The target was a bacterial metal-dependent transcriptional regulator.

Target sequence: MVENRLSSGLEDYLECIYNNIQNKGSVKAIDISRELNVSRASVTDALKRLASKGYISYERYGKINLLDTGIEKSQTVIEKHQILTTFFEKILKLSKKEATENACRIEHVITENAFTQLKRFLND

Starting nanobody, numbered sequentially along the chain: QLQLVESGGGLVQAGGSLRLSCTASGSARLMGWFRQGPGKEREFVAVINLRSGGTYYVDSVKGRFTISRDNAKNTLYLQMNSLKSEDTAVYYCAAFDKDTLEYKYWGKGTRVTVSS

Predicted complex (target, then binder):
């Protein structure tokens, strides 16, 4: 079964883009490089990959726009982060630091069914 | 399961036009076109939000390609004008899956060759 999903690294880039656009109205490659502590070459490669996969529009003069697919993906990754952090911190009684670290590791790889069941558990 | 079937590919001289079609066995909210040129990775070309009508294009095709739909025929189109040799590729129709958040459904592709 061939899977066509974003890598965990690319999802981190997409989330960074989303948060900057939501909070600041725009985002540039240098902001991403600084925030994620990665080289500008790595940012350029990630932006080209995200654009080639149909999640963003990356224009000639550095303008980055989220496409509807990118918005949907970003919102879901952010929700997964929030729900997983709550589970680890409040249910499993981990420190905020450890809860956040595990949420970051798991949010990109948790299956949709497992995530759905986790949400249901937390709402009970 | 959503099935997608492309048609309309062929050989065309530079400067010419082609219209690609994609018939879908069901509906999706976001559908688009991707292409894979010789020795290259598959890349995004255009997408349409079937609810809002919003469209997006890769810069290299803006002004030359138009994505559209025919709701009555459940068919997606890509009108390709002013074709260039770099547009030579296998063109794929794709539909975005809301549950997996990926372009999950793909056609087998239709080949477009632009000769000089």
């Amino acid at each position: 079964m061939v899977e066509n999903r974003l890598s965990s690294g690319l999802e981190d880039y997409l989330e960074c883009i989303y948060n900057n656009i939501q909070n600041k109205g725009s985002v540039k490659a240098i902001d991403i490089s600084r925030e994620l502590n990665v080289s500008r070459a790595s940012v350029t490669d990630a932006l080209k990959r995200l654009a080639s996969k149909g999640y963003i529009s990356y224009e000639r003069y550095g303008k980055i726009n989220l496409l509807d697919t990118g918005i949907e993906k970003s919102q879901t990754v952010i929700e997964k982060h929030q729900i997983l952090t709550t589970f680890f911190e409040k249910i499993l009684k981990l420190s905020k630091k450890e809860a956040t670290e595990n949420a970051c590791r798991i949010e990109h790889v948790i299956t949709e069914n497992a995530f759905t069941q986790l949400k249901r558990f937390l709402n009970d | 399961q959503l099935q997608l079937v492309e048609s309309g590919g062929g050989l065309v001289q530079a400067g010419g036009s082609l219209r690609l079609s994609c018939t879908a066995s069901g509906s999706a909210r976001l559908m688009g076109w991707f292409r894979q040129g010789p020795g290259k990775e598959r890349e995004f070309v255009a997408v349409i939000n079937l609810r809002s009508g919003g469209t997006y294009y890769v810069d290299s095709v803006k002004g030359r390609f138009t994505i559209s739909r025919d709701n009555a025929k459940n068919t997606l189109y890509l009108q390709m004008n002013s074709l260039k040799s770099e547009d030579t590729a296998v063109y794929y129709c794709a539909a975005f899956d809301k549950d997996t958040l990926e372009y999950k459904y793909w056609g087998k592709g239709t080949r477009v060759t632009v000769s000089s």

The site spanned target helix residues S52, K53, D68, T69, E72, K73 and T76, and loop residues including N4, R5, G54, Y55 and L67. All structures and binding outcomes here were predicted, not measured. Each step made substitutions in the best binder so far, called the reference.

## Step 1: R29N+L30I

Binder R29 formed a salt bridge with target E72, and L30 lay against target D68 and T69. Variant versus reference in predicted binding: a tie. N29 had no steady partner and I30 kept only target T69. Contacts also shifted elsewhere, possibly offsetting these losses. The starting design remained the reference.

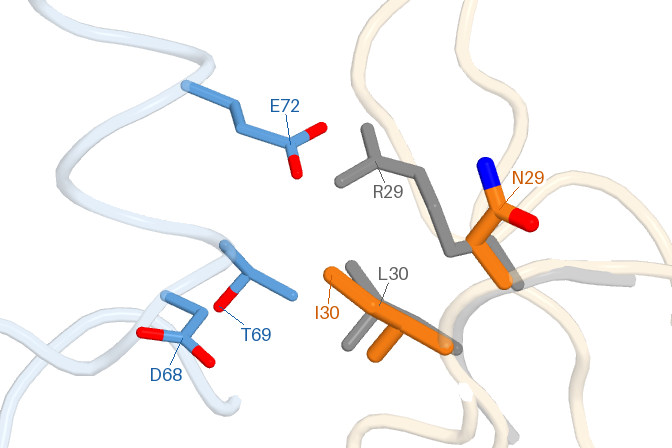
R29N+L30I beside target D68, T69 and E72, with old side chains gray, new ones orange and target residues blue. These views use one predicted model apiece and draw its polar contacts as dashes; only those that persist from model to model count as bonds in the text.

## Step 2: Y103W

Binder Y103 touched target T69 and made a backbone hydrogen bond to target N4. In the modelled complex, Y103W was affinity-neutral and was not kept. W103 contacted target Y55 and T69 and bonded to the K53 backbone instead of N4, apparently an even trade.

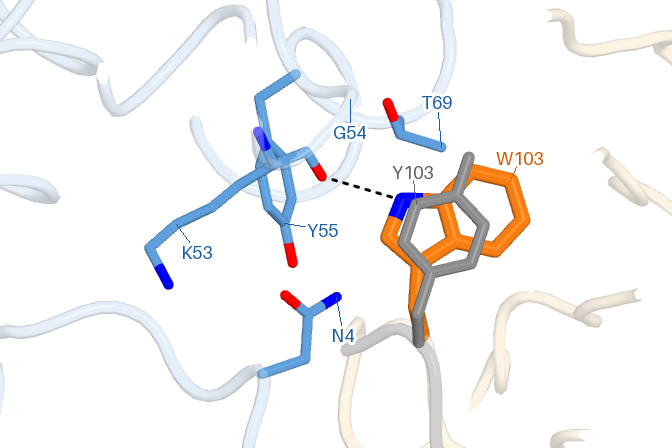
Y103W with target N4, K53, Y55 and T69.

## Step 3: L30G+E102Q

Binder L30 touched target D68 and T69. Binder E102 met target R5, hydrogen-bonded to L6 and Y55, and paired with K73, though near the like-charged E11. According to the prediction, the pair made the binder worse at holding the target. No reliable pose emerged; lost packing, lost charge or both may have been responsible.

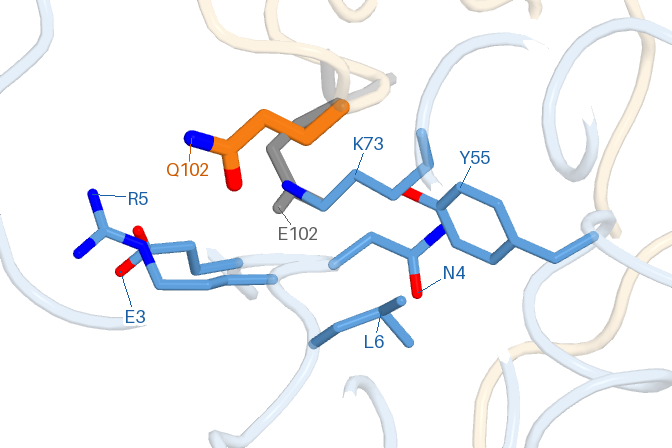
E102Q with target R5, L6, Y55 and K73.

## Step 4: Y103N

Binder Y103 contacted target N4 and T69. Swapped into the reference, Y103N impaired predicted binding. The variant could not be placed confidently, but a small amide plausibly offered less packing surface than an aromatic ring.

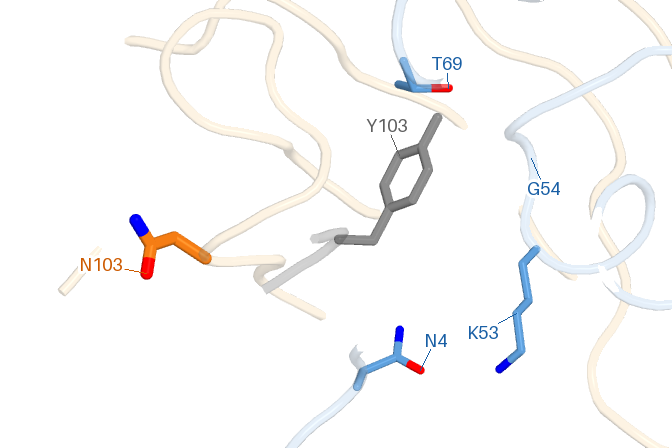
Y103N laid onto the reference pose, near target N4 and T69.

## Step 5: F96S+L101K

Binder F96 rested on target Y55 and T69. Binder L101 lay along target E72, K73 and T76, with backbone hydrogen bonds to Y55 and K73. The prediction flagged the pair as probably looser than the reference. Its pose was uncertain. Removing a ring or bringing positive charge toward target K73 could each have hurt.

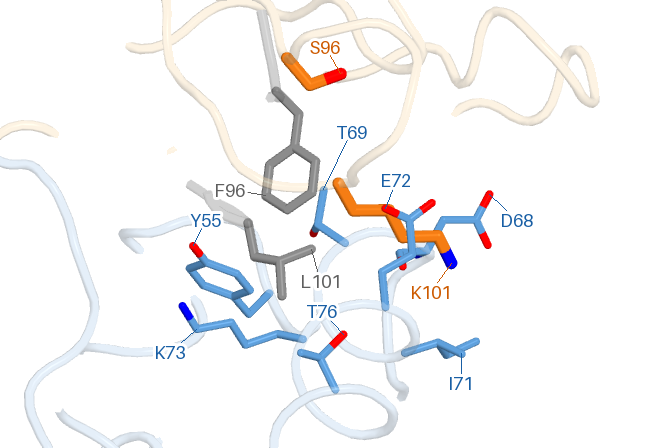
F96S+L101K laid onto the reference pose, near target Y55, T69, E72 and K73.

## Step 6: G54K

Binder G54 had no steady target contact. Following G54K, predicted binding was greatly enhanced, and the variant became the reference. K54 formed a salt bridge with target D68. The long, positive side chain reaching this acid apparently outweighed the loss of binder L30's packing and of the bond from L101 to target K73.

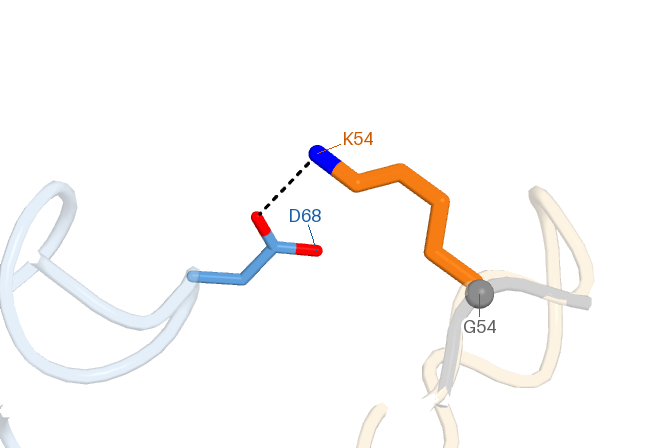
G54K with target D68.

## Step 7: K98W+L101Y

Binder K98 had no steady partner, while L101 touched target E72, K73 and T76 and bonded to Y55. Variant versus reference in predicted binding: a large advantage to the reference. With no dependable pose, contacts could not explain the loss or assign it to either substitution.

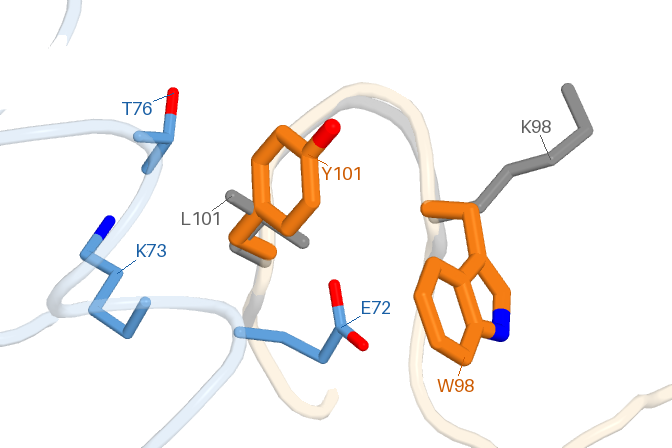
K98W+L101Y with target E72, K73 and T76.

## Step 8: F96T

Binder F96 sat against target Y55 and T69. In the modelled complex, F96T was affinity-reducing. T96 only grazed target T69, and binder L101 lost target Y55 and T76, although binder L30 regained its packing. The phenyl ring probably both covered this patch and steadied its own loop.

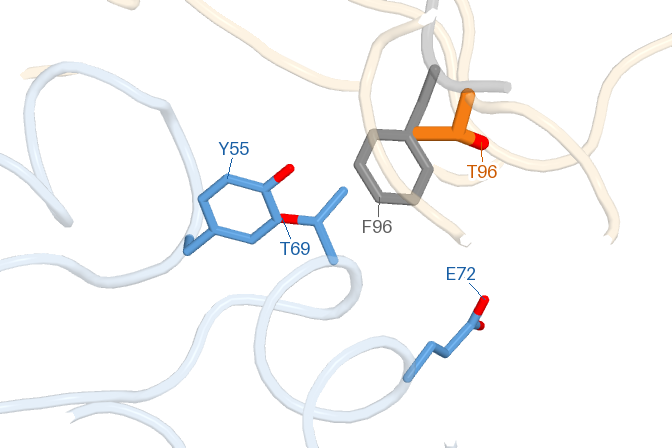
F96T with target Y55, T69 and E72.

## Step 9: F96L+Y103L

Binder F96 and Y103 both touched target T69, and F96 also reached target Y55. According to the prediction, the two leucines made the binder far worse at holding the target. No trustworthy pose resulted. Hydrophobicity alone seemed insufficient to replace both flat rings.

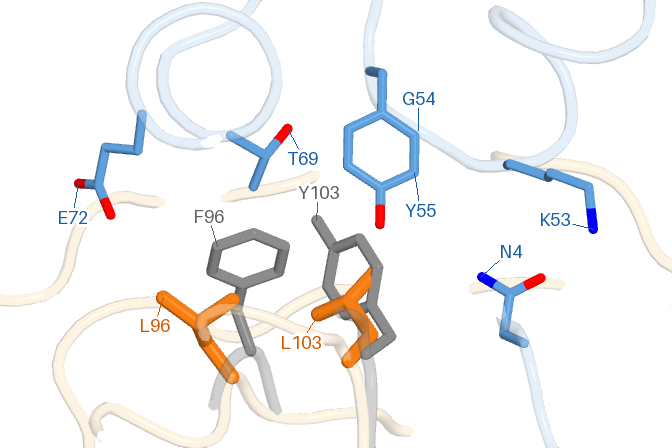
F96L+Y103L laid onto the reference pose, near target Y55 and T69.

## Step 10: R29Q+F96Y

Binder R29 paired with target E72, and F96 contacted target Y55 and T69. Swapped into the reference, the pair severely impaired predicted binding. Q29 had no lasting contact, and Y96 retained only target T69. Since step 1 had tolerated losing R29, a poorly accommodated hydroxyl at 96 was a plausible cause, though it was not isolated.

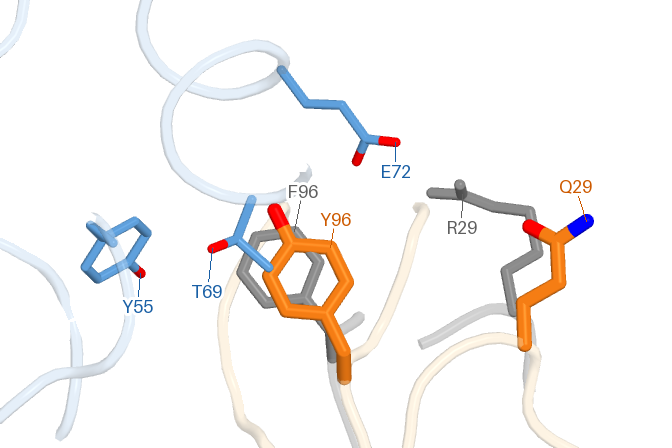
R29Q+F96Y with target Y55, T69 and E72.

## Step 11: F96Q+L101Y

Binder F96 covered target Y55 and T69, while L101 contacted target Y55, E72, K73 and T76. The prediction flagged the pair as probably much looser than the reference. Q96 hydrogen-bonded to target E72, which was also Y101's only remaining partner. That bond and new contacts elsewhere apparently could not replace the lost packing.

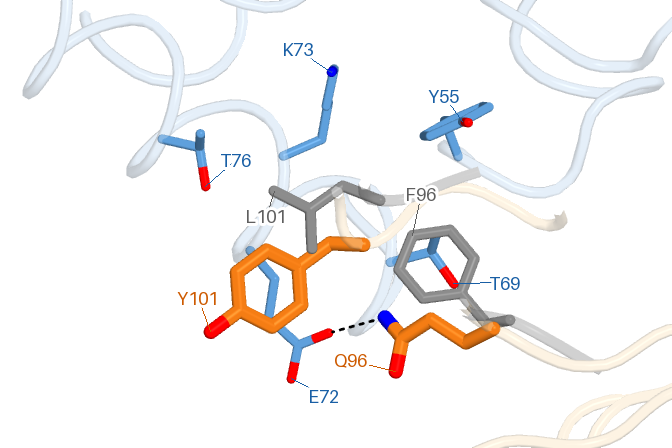
F96Q+L101Y with target Y55, T69, E72, K73 and T76.

## Step 12: N49R+E102Q

Binder N49 hydrogen-bonded to target D68, while E102 touched target R5 and paired with K73. Following these substitutions, predicted binding was reduced. R49 formed salt bridges with target D68 and E72; Q102 touched target R5 and bonded to its backbone but lost K73. The acid at 102 may have mattered more than the new bridges, or R49 may have competed with binder K54.

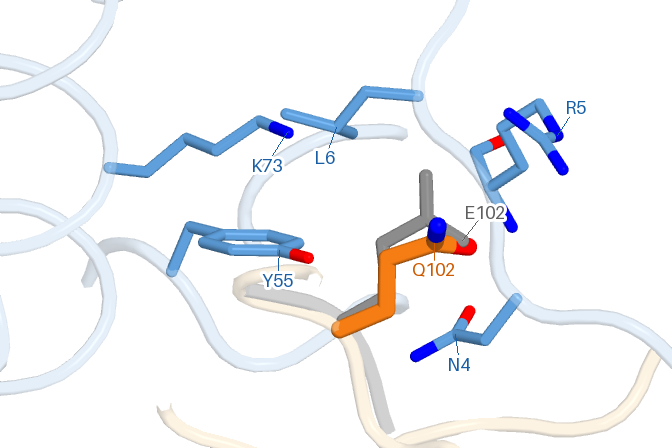
E102Q with target R5 and K73.

## Step 13: Y103S

Binder Y103 leaned on target T69. Variant versus reference in predicted binding: a large advantage to the reference. The pose was unresolved, but as with asparagine, a small polar side chain probably left this surface uncovered.

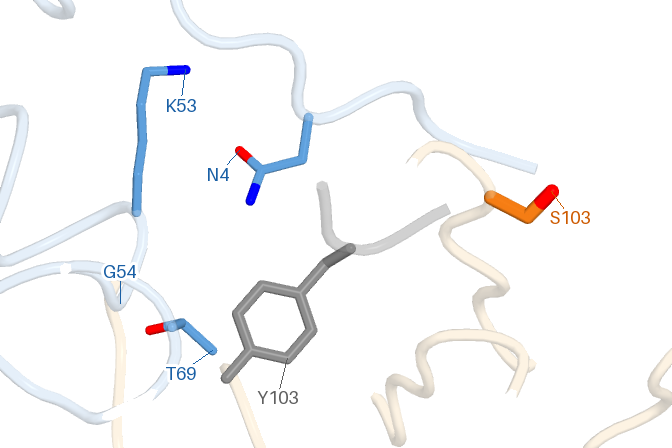
Y103S laid onto the reference pose, near target K53, G54 and T69.

## Step 14: L101Y+Y103W

Binder L101 touched target E72, K73 and T76 and bonded to Y55, while Y103 touched target T69. In the modelled complex, the pair was affinity-enhancing and joined G54K in the reference. Y101 kept the helix packing but lost the hydrogen bond. W103 covered target Y55 and T69 and bonded to the K53 and G54 backbone, contacts suited to a broad ring bearing an NH donor. Y103W alone had tied before G54K, and L101Y had appeared in two losing pairs, so the benefit probably depended on context.

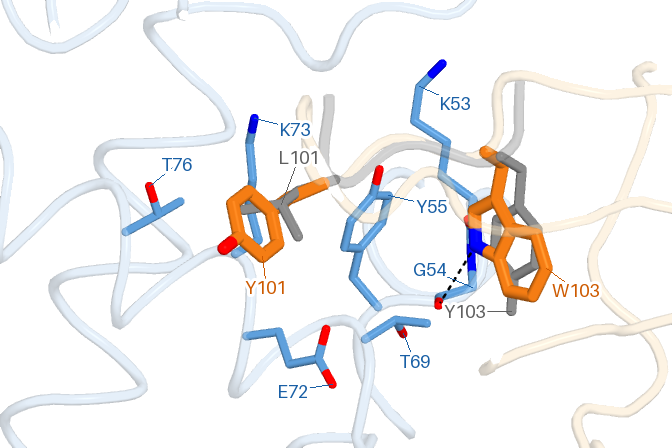
L101Y+Y103W with target K53, G54, Y55, T69, E72, K73 and T76.

## Step 15: D99N+E102D

Binder D99 grazed target E112, while E102 touched target R5, paired with K73 and lay near E11. According to the prediction, the pair made the binder no better or worse at holding the target, and it was not kept. Both new residues retained the old contacts, consistent with the tie.

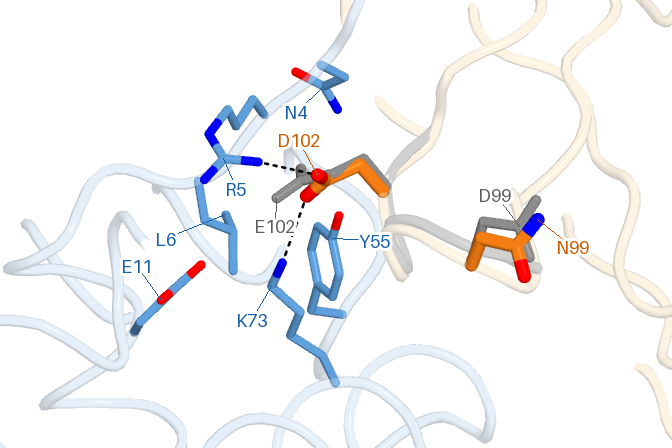
D99N+E102D with target R5, E11 and K73.

## Step 16: L30I+E102D

Binder L30 now touched target T69, and E102 still met target R5 and K73 near E11. Swapped into the reference, the pair boosted predicted binding and was kept. I30 retained target T69, while D102 retained target R5 and K73 without approaching E11. The shorter acid may have eased repulsion, but it had stayed near target E11 in step 15, and each substitution had appeared in a tie. Neither could be credited alone.

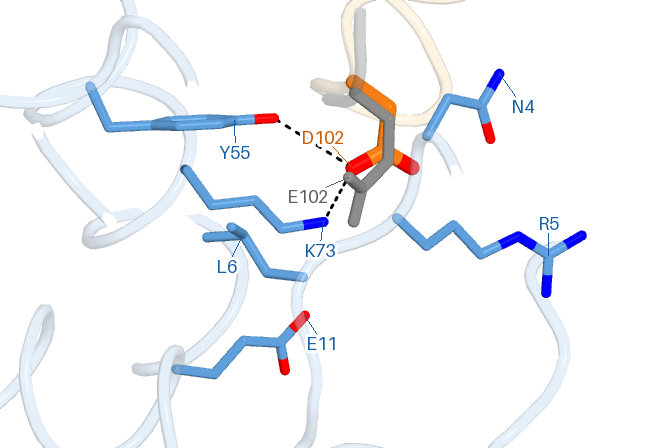
E102D with target R5, E11 and K73.

## The resulting design

The best design carried L30I+G54K+L101Y+E102D+Y103W. It had a confidently modelled interface and was predicted to bind far better than the start.

Final sequence: QLQLVESGGGLVQAGGSLRLSCTASGSARIMGWFRQGPGKEREFVAVINLRSGKTYYVDSVKGRFTISRDNAKNTLYLQMNSLKSEDTAVYYCAAFDKDTYDWKYWGKGTRVTVSS

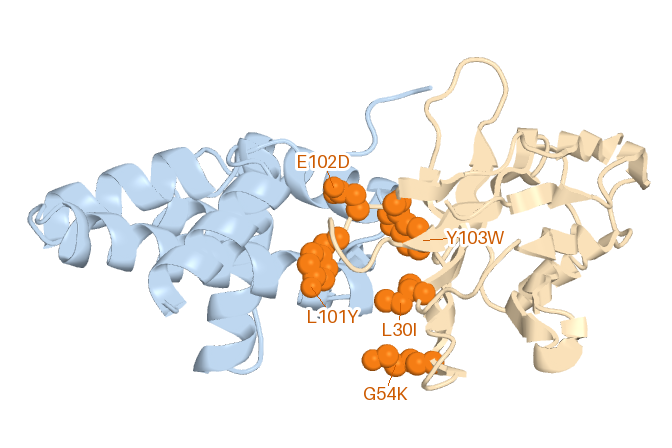
The final complex, with the target pale blue, the binder pale orange and side chains that differ from the start as orange spheres.

The predictions favored an aromatic core over target Y55 and T69: phenylalanine at binder 96 and a large ring at 103, best as tryptophan together with Y101 along target E72, K73 and T76. Around it they favored complementary charges, most clearly binder K54 against target D68, and probably an acid at 102 against target K73. Binder R29 paired with target E72 but seemed less essential.

Binder F34 on target K53, F44 on target S52, G54 and L67, and Y56 on target S57 and L67 extended the interface but were never varied. The predictions argued against replacing F96, putting small polar residues at 103, and combinations that neutralized 102, even when salt bridges were gained elsewhere.